The starting design was a nanobody (VHH) set against an Ig-like domain-containing protein from Actinomadura, with all three of its CDR loops on a surface of strands and neighboring loops.

Target sequence: MRSLTALFLLLCAACTSHDPPKAAQPKPGPCESGDVTLTARRGERPPPLCLTVGAVLRVVAEPSSRQPWSPLTSTDEQVLSCVSRPGSEGTITATCTARRPGRATVATVTAPFPGDPRGPAQFRWTRQIEVVAHGRA

Starting binder sequence: QVQLQESGGGLVQAGGSLRLSCAASGSTGIILFVTWYRQAPGKQREWVATMDFNGKTSYASSVEGRFTLSRDNAKNTVYLQMNSLKPEDTAVYYCNLEVDGSDYWGQGTQVTVSS

Computed backbone of the complex, before any changes:
């Protein structure tokens, strides 16, 4: 009776790693130091944006005539200060100034959809903002 | 990671009141939106109420005047006060929190309103 040790373990596939994989370090992209303009679209949650102190973020929400957008708000007005103006067709335009290093999230939401309780009643837009000291890159 | 604990559901007679709670734990983030949904057997999930970061509330017409959202930021907890309950309010109620751009859902809590 032959014991067969043809059990090939694929042992060494992992052993061929020459270097540790490059760490998935978040290399911050360059922080924006001037004017940045974004379009807010229903349900969109874009990745965080980095600004330097003094940068200006403008947010223009897409048209939403039946469910107007509310004013854009910041979770930390000391870090990122926002002023909103309503526009035609339920839009908003918001201007946010990066004031101090820190993190803030900007957010807005549409008015409820009248007369239809089964769909999404409101749509949201949010974006996380990191503010860094001026002159650092 | 955020975890939600819903509570306060149960059986109540028509005209009664319940207060649902949705407590968030494990989060250092800010609640941007609170939304309650409900789903009755055999129906699609429907929107009930929303509170934004500034505390501005909106309600479905079927519950406006009877239901009230509130929150306690120190406890990271949101409440749905439900007054003048009707049999048509019978459903599983779901809490949704948006924290730092991510949505979190509770498991749901049953509310049953008997006549």
């Amino acid at each position: 009776m032959r014991s067969l040790t043809a059990l090939f373990l694929l042992l060494c596939a992992a052993c061929t790693s020459h270097d540790p994989p490059k760490a998935a370090q978040p290399k911050p992209g360059p922080c924006e130091s001037g004017d940045v303009t974004l379009t807010a679209r229903r349900g969109e949650r874009p990745p965080p944006l980095c600004l330097t102190v003094g940068a200006v973020l403008r947010v223009v929400a897409e048209p939403s005539s039946r469910q107007p957008w509310s004013p854009l708000t910041s979770t930390d007005e000391q870090v990122l200060s926002c002023v909103s103006r309503p526009g035609s067709e339920g839009t908003i335009t918001a201007t946010c100034t990066a004031r101090r290093p820190g993190r803030a999230t900007v957010a807005t939401v549409t008015a409820p959809f009248p007369g239809d309780p089964r769909g999404p009643a409101q749509f949201r837009w949010t974006r996380q903002i990191e503010v860094v000291a001026h002159g650092r890159a | 990671q955020v975890q939600l604990q819903e509570s306060g559901g149960g059986l109540v007679q028509a005209g009664g009141s319940l207060r649902l709670s949705c407590a968030a734990s494990g989060s250092t983030g800010i609640i941007l939106f609170v939304t309650w949904y409900r789903q009755a057997p055999g129906k699609q999930r429907e929107w009930v109420a929303t509170m934004d970061f500034n505390g501005k509330t909106s309600y479905a017409s079927s519950v406006e005047g009877r239901f009230t959202l509130s929150r306690d930021n120190a406890k990271n907890t949101v409440y749905l006060q439900m007054n003048s309950l009707k049999p048509e309010d019978t459903a599983v109620y779901y809490c949704n929190l948006e924290v730092d751009g991510s949505d979190y859902w509770g498991q749901g809590t049953q509310v049953t309103v008997s006549s």

Every structure here was modeled, and every binding outcome was predicted from those models rather than measured. Residues are numbered sequentially along each chain, not by an antibody scheme.

In the binder's CDR1, Ile30 rested on target Thr75, Leu32 lay against target Thr105 and Thr126, and Phe33 covered target Ala107, Val109 and Arg124. That arginine also made hydrogen bonds with binder Thr35 and Asn96. In CDR2, Phe53 leaned on target Ser74 and Thr75, Thr50 hydrogen-bonded to target Gln122, and Ser58 met target Pro112. The framework's Trp47 sat against target Pro112 and Ala121.

CDR3 supplied the charged contacts. Its Glu98 and Asp103 each formed salt bridges with target Arg45 and Arg124, and Glu98 also hydrogen-bonded to target Thr126. Backbone hydrogen bonds joined binder Asp100 to target Gln128 and binder Gly101 to target Arg45.

## Step 1: Positions 58 and 100

Ser58→Gly in CDR2 and Asp100→Pro in CDR3, made together, ranked far lower than the starting design. The serine had touched target Pro112 and the aspartate had bonded to target Gln128, but the variant could not be placed reliably on the target. Glycine loosens a backbone and proline restricts it, so either mutation might have disturbed the fit. The pair was dropped.

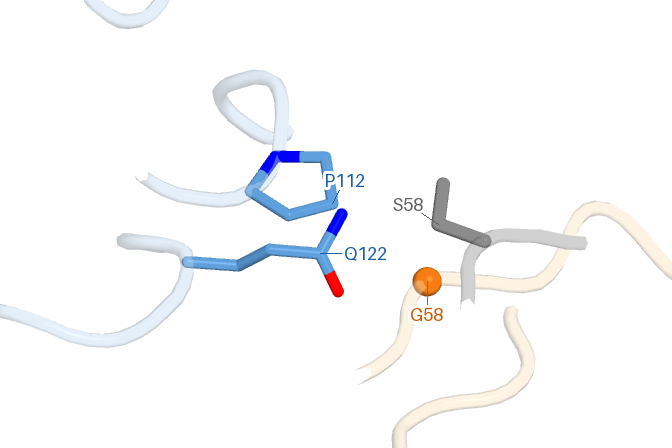
Ser58→Gly is shown near target Pro112 and Gln122, with the old side chain in gray, the new residue in orange and the target's residues in blue. Dashes in these pictures mark polar contacts in a single prediction; the discussion ignores those that don't recur across predictions.

## Step 2: Positions 50 and 100

Pairing Thr50→Ser in CDR2 with Asp100→Pro gave a design that ranked higher and became the best design so far. Ser50, a threonine without its methyl group, kept the hydrogen bond to target Gln122. Pro100 gave up the backbone hydrogen bond and only grazed target Thr105 and Gln128. Elsewhere, binder Asn54 gained a hydrogen bond to target Thr73, while binder Glu98 lost its bond to target Thr126 and binder Asp103 lost its salt bridges.

Neither mutation could take the credit alone. Because proline was tolerated here, however, Gly58 became the likelier cause of the fall in step 1.

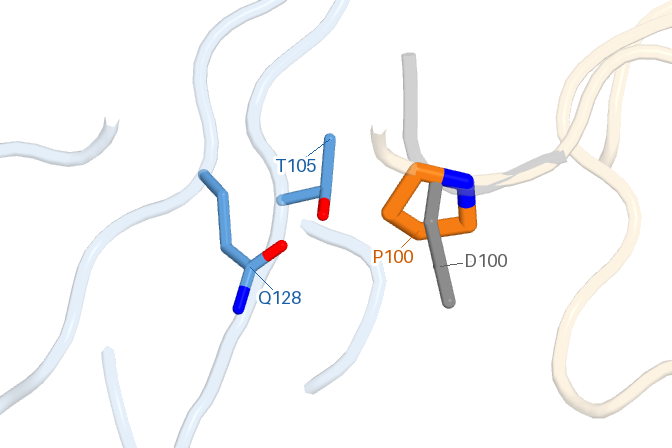
Asp100→Pro is shown with target Thr105 and Gln128.

## Step 3: Position 100

Pro100→Gly ranked lower, so the proline stayed. Its light touch on target Thr105 and Gln128 gave way to no lasting contact, and the effects spread. Binder Ile30, Leu32 and Trp47 lost contact with target Thr75, Thr126 and Gln122, respectively. In exchange, binder Phe33 reached target Thr126, binder Asn96 hydrogen-bonded to target Arg124, and binder Asp103 regained its salt bridge with target Arg45. Proline's value may therefore have lain in shaping CDR3 more than in touching the target.

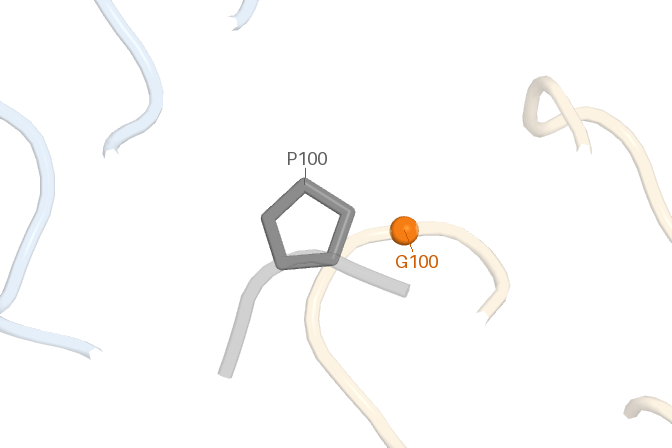
Pro100→Gly is shown with the old binder laid onto the new pose and no target residue close enough to draw.

## Step 4: Position 53

With Phe53→His in CDR2, the design ranked far lower and was discarded. The phenyl ring had lain along the target loop of Thr73, Ser74 and Thr75, whereas the histidine variant had no dependable placement. Histidine is also aromatic, but it is smaller and more polar, which suggested that this loop was better matched by a broad, nonpolar face.

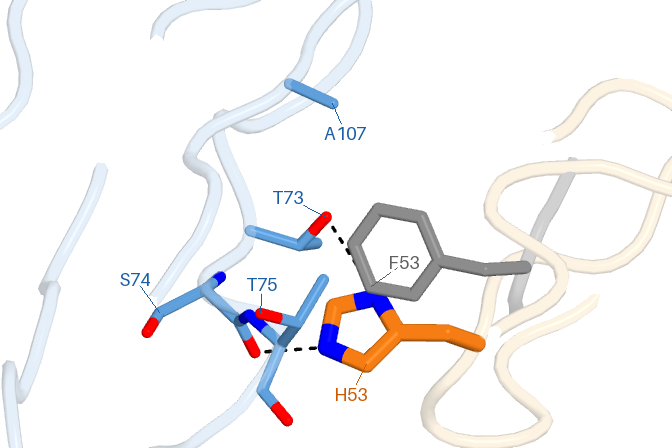
Phe53→His is shown with target Thr73, Ser74, Thr75 and Ala107.

## Step 5: Position 35

Thr35→Gly in CDR1 ranked far lower than the best design so far, and threonine was retained. Its hydrogen bond had linked it to target Arg124, and after the mutation the binder's position became uncertain. Glycine removes both a hydroxyl and a branched side chain that favors strand structure, so a lost bond, a looser binder or both could have been responsible.

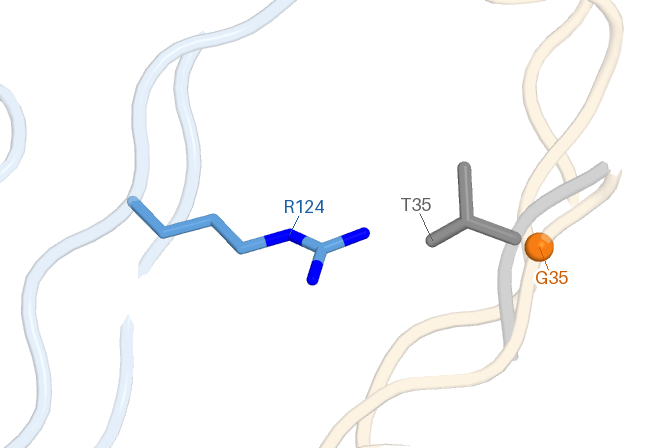
Thr35→Gly is shown with target Arg124, the variant laid onto the earlier design's pose.

## Step 6: Position 54

The CDR2 mutation Asn54→Met ranked lower and was not kept. Asparagine's amide had been well suited to its hydrogen bond with target Thr73, while the longer, largely nonpolar methionine found no consistent partner. Binder Asp103 recovered its salt bridge with target Arg45, but this apparently did not make up for the loss.

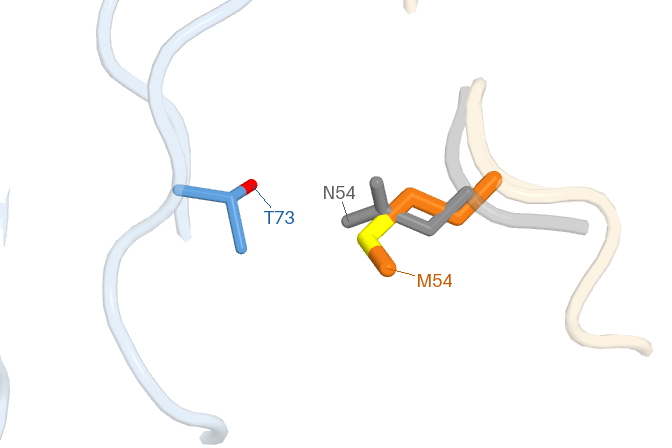
Asn54→Met is shown beside target Thr73.

## Step 7: Positions 54 and 59

A variant carrying Asn54→Ser and Tyr59→Arg, both in CDR2, ranked far lower and was set aside. Ser54 did not preserve the hydrogen bond to target Thr73, perhaps because its hydroxyl could not reach as far as the amide. Tyr59 had only brushed target Pro112, and Arg59 made no sustained contact. The fall was larger than with Met54, but it could not be divided between the two mutations.

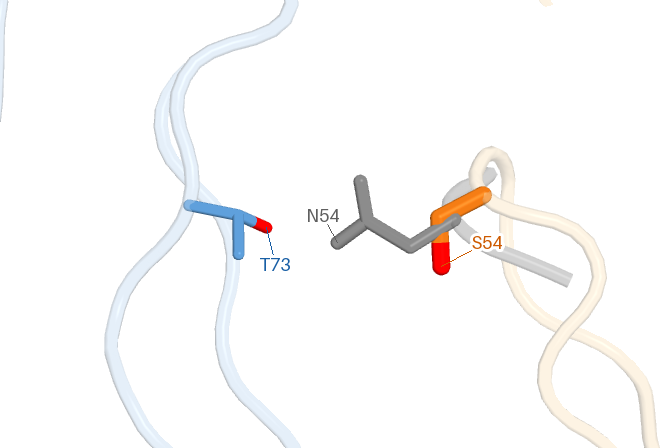
Asn54→Ser is shown beside target Thr73.

## Step 8: Positions 30 and 32

Ile30→Val and Leu32→Pro together ranked far lower, leaving CDR1 as it was. Ile30 had rested on target Thr75, and Leu32 on the target's strand residues Thr105 and Thr126. No trustworthy arrangement emerged for the variant. Valine shortens the nonpolar reach, while proline also restricts the backbone and removes its amide hydrogen. Proline was chemically the harsher change, although neither was tested alone.

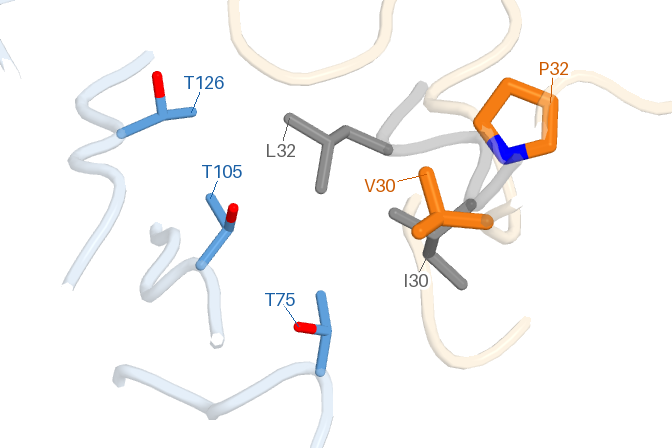
Leu32→Pro and Ile30→Val are shown with target Thr75, Thr105 and Thr126, the variant laid onto the earlier design's pose.

## Step 9: Position 58

Ser58→Asp ranked higher and was carried forward. Serine had been touching target Pro112 and hydrogen-bonding to target Gln122. Aspartate preserved those interactions and also settled against Gln122. Its carboxylate is a good acceptor for a glutamine's amide hydrogens, and the somewhat larger side chain probably filled this site more closely.

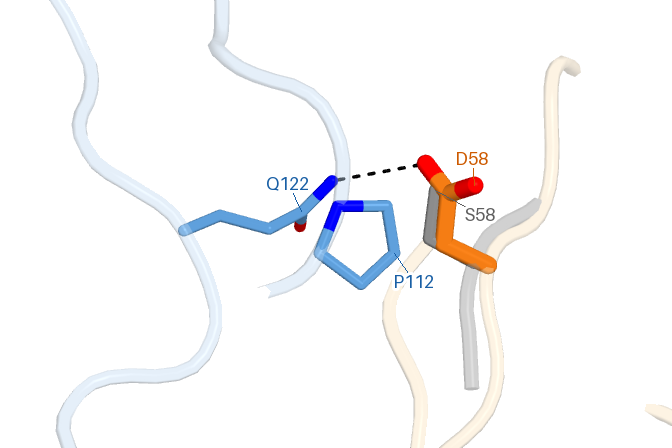
Ser58→Asp is shown with target Pro112 and Gln122.

## Step 10: Position 101

Gly101→Glu in CDR3 left the ranking essentially unchanged, and glycine stayed. Both residues only skimmed target Arg45 and Gln128. An acid near an arginine might seem an easy route to a salt bridge, but none appeared. Opposite charges also need suitable geometry, and a flexible glutamate can just as well remain in water.

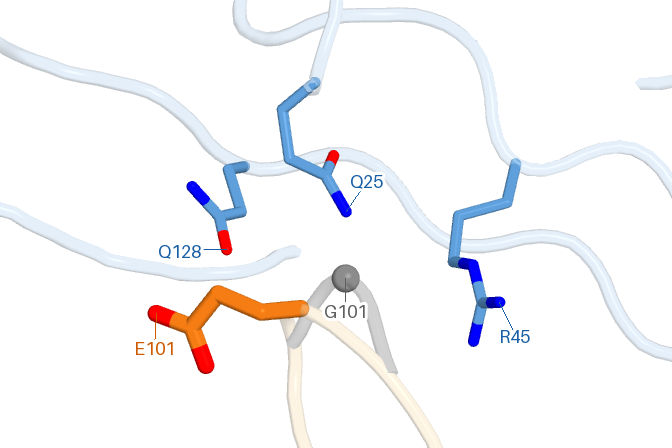
Gly101→Glu is shown with target Gln25, Arg45 and Gln128.

## Step 11: Position 58

After Asp58→Gly, the design ranked far lower, so aspartate remained. The hydrogen bond to target Gln122 vanished, and close contact with target Pro112 and Gln122 dwindled to a faint touch. Binder Phe33 gained contact with target Ala107 without rescuing the result. This step isolated the glycine suspected in step 1 and suggested that the site needed a side chain able to fill space and hydrogen-bond.

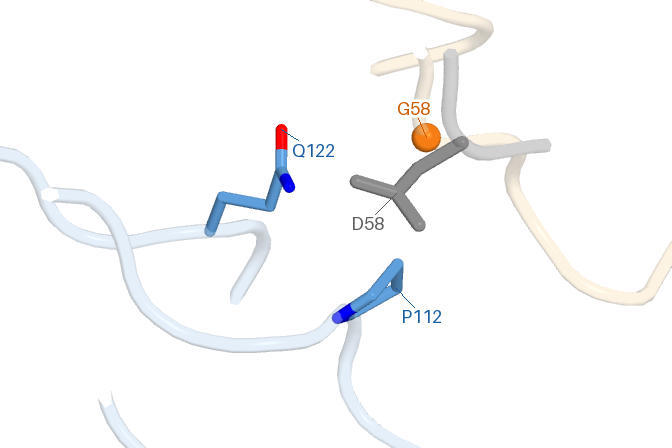
Asp58→Gly is shown with target Pro112 and Gln122.

## Step 12: Position 33

Phe33→Gln in CDR1 ranked far lower and was rejected. Phenylalanine had lain against Val109 and Arg124 on the target's strands, whereas the glutamine variant could not be positioned with any certainty. A flat ring can cover both a valine and the side of an arginine, and a flexible, polar amide was probably a poor substitute.

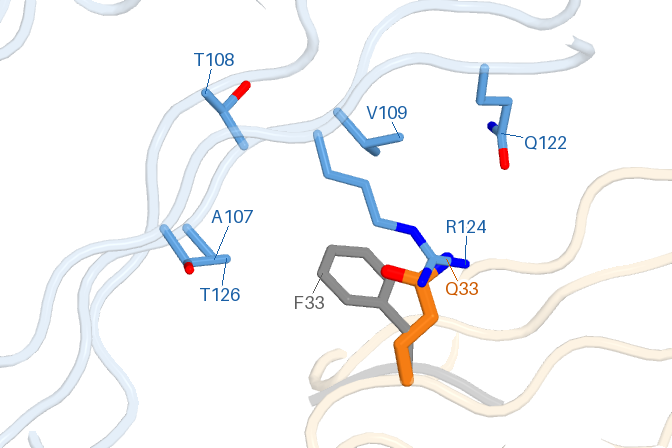
Phe33→Gln is shown with target Ala107, Thr108, Val109, Gln122, Arg124 and Thr126, the variant laid onto the earlier design's pose.

## Step 13: Position 33

Phe33→Tyr ranked far lower too, and phenylalanine stayed. Tyrosine kept the contacts with target Val109 and Arg124 and added a hydrogen bond to the backbone of target Thr108, so the contacts did not explain the result. Stripping water from the hydroxyl, or making room for it, may have cost more than the new bond returned.

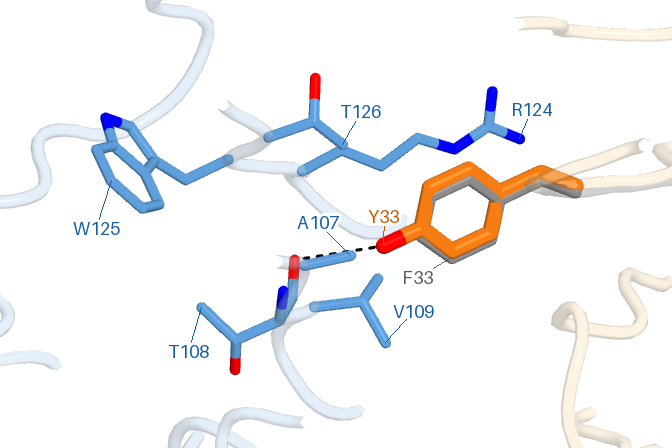
Phe33→Tyr is shown with target Ala107, Thr108, Val109, Arg124, Trp125 and Thr126.

## Step 14: Position 103

Asp103→Gln in CDR3 ranked higher, making this the best design so far. The aspartate had lost its original salt bridges in step 2 and had no persistent target contact. Glutamine lightly touched target Arg45, and the binder shifted on the target. So slight a contact hardly explained the gain, which may instead have come from the repositioning or from removing an unpaired charge.

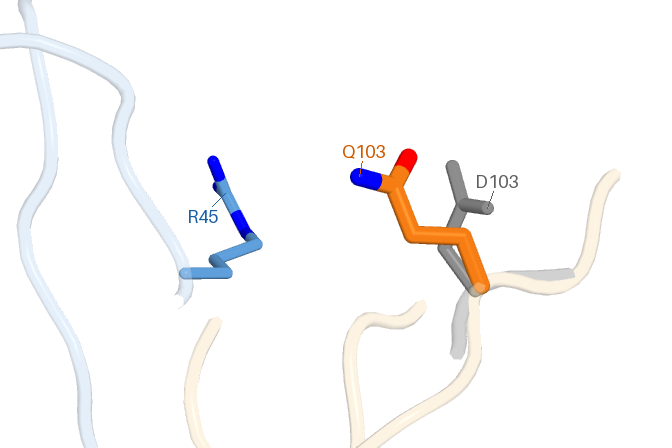
Asp103→Gln is shown beside target Arg45.

## Step 15: Positions 58 and 98

The combination of Asp58→Ser in CDR2 and Glu98→Asp in CDR3 ranked far lower and was not adopted. Ser58 lost the hydrogen bond to target Gln122 and made only glancing contact with that residue and target Pro112. Asp98 kept the salt bridges with target Arg45 and Arg124 and pressed against the latter. The binder moved, its Asn96 gaining a hydrogen bond to target Arg124 and its Asn54 losing the one to target Thr73.

Undoing step 9 probably contributed. The shorter acid may also have drawn the binder out of position, but its effect was not isolated.

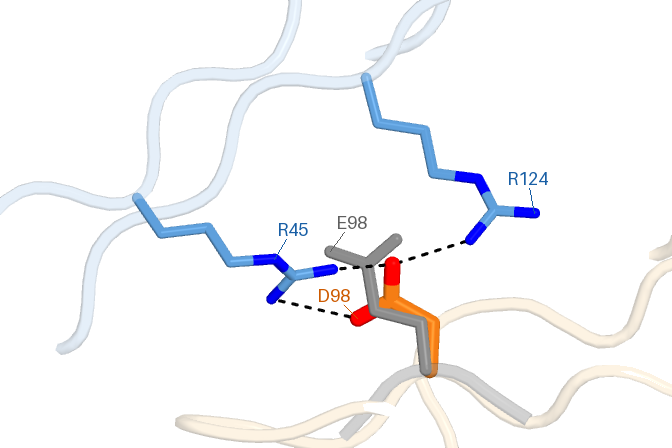
Glu98→Asp is shown with target Arg45 and Arg124, the old binder laid onto the new pose.

## Step 16: Position 33

Phe33→Val ranked far lower and was dropped. Without the ring that had covered target Val109 and Arg124, the complex had no well-defined arrangement. Valine is nonpolar but short and branched, so hydrophobicity alone seemed insufficient. Together, glutamine, tyrosine and valine pointed to a site suited to a large, flat side chain without a polar tip.

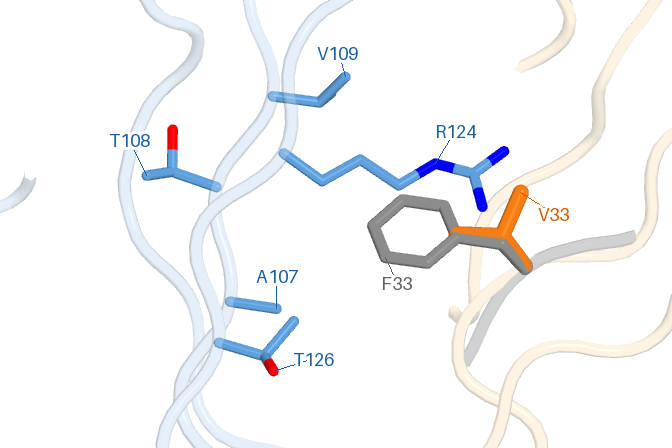
Phe33→Val is shown with target Ala107, Thr108, Val109, Arg124 and Thr126, the variant laid onto the earlier design's pose.

## The final design

The best design overall came from step 14 and carried Thr50→Ser, Ser58→Asp, Asp100→Pro and Asp103→Gln. It ranked far higher than the starting design, and its interface was predicted with confidence.

Final binder sequence: QVQLQESGGGLVQAGGSLRLSCAASGSTGIILFVTWYRQAPGKQREWVASMDFNGKTDYASSVEGRFTLSRDNAKNTVYLQMNSLKPEDTAVYYCNLEVPGSQYWGQGTQVTVSS

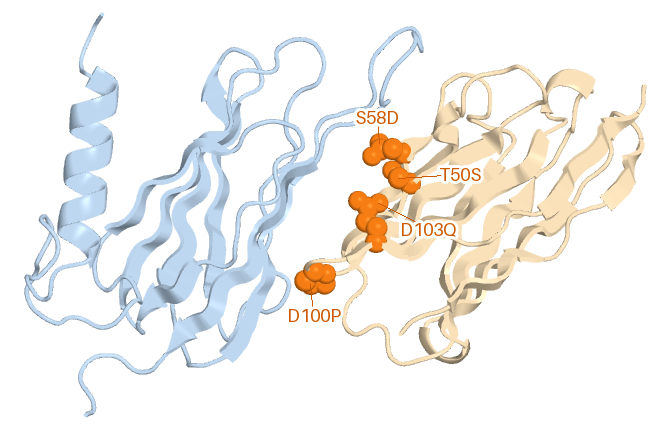
The whole final complex is shown with the target in pale blue, the binder in pale orange and the side chains that differ from the start as orange spheres.

## What this target wants from a binder

The predictions favored nonpolar contacts from CDR1 and CDR2, especially binder Phe33 against target Val109 and Arg124, and binder Phe53 along target Thr73 to Thr75. Binder Ile30, Leu32 and Trp47 extended that surface, although the first two were only changed together and the tryptophan was never varied.

Around these, they favored short polar side chains with definite partners: binder Thr35 with target Arg124, binder Asn54 with target Thr73, and binder Ser50 and Asp58 with target Gln122. In CDR3, the preferred combination was Glu98 bridging target Arg45 and Arg124, a rigid Pro100 against target Gln128, and a neutral Gln103. Binder position 101 accepted glycine or glutamate about equally.

The predictions argued against glycine at binder positions 35, 58 and 100, and against every tested replacement of binder Phe33, Phe53 or Asn54. They also cautioned against judging a mutation by an added hydrogen bond or salt bridge, since several variants gained one and still ranked lower.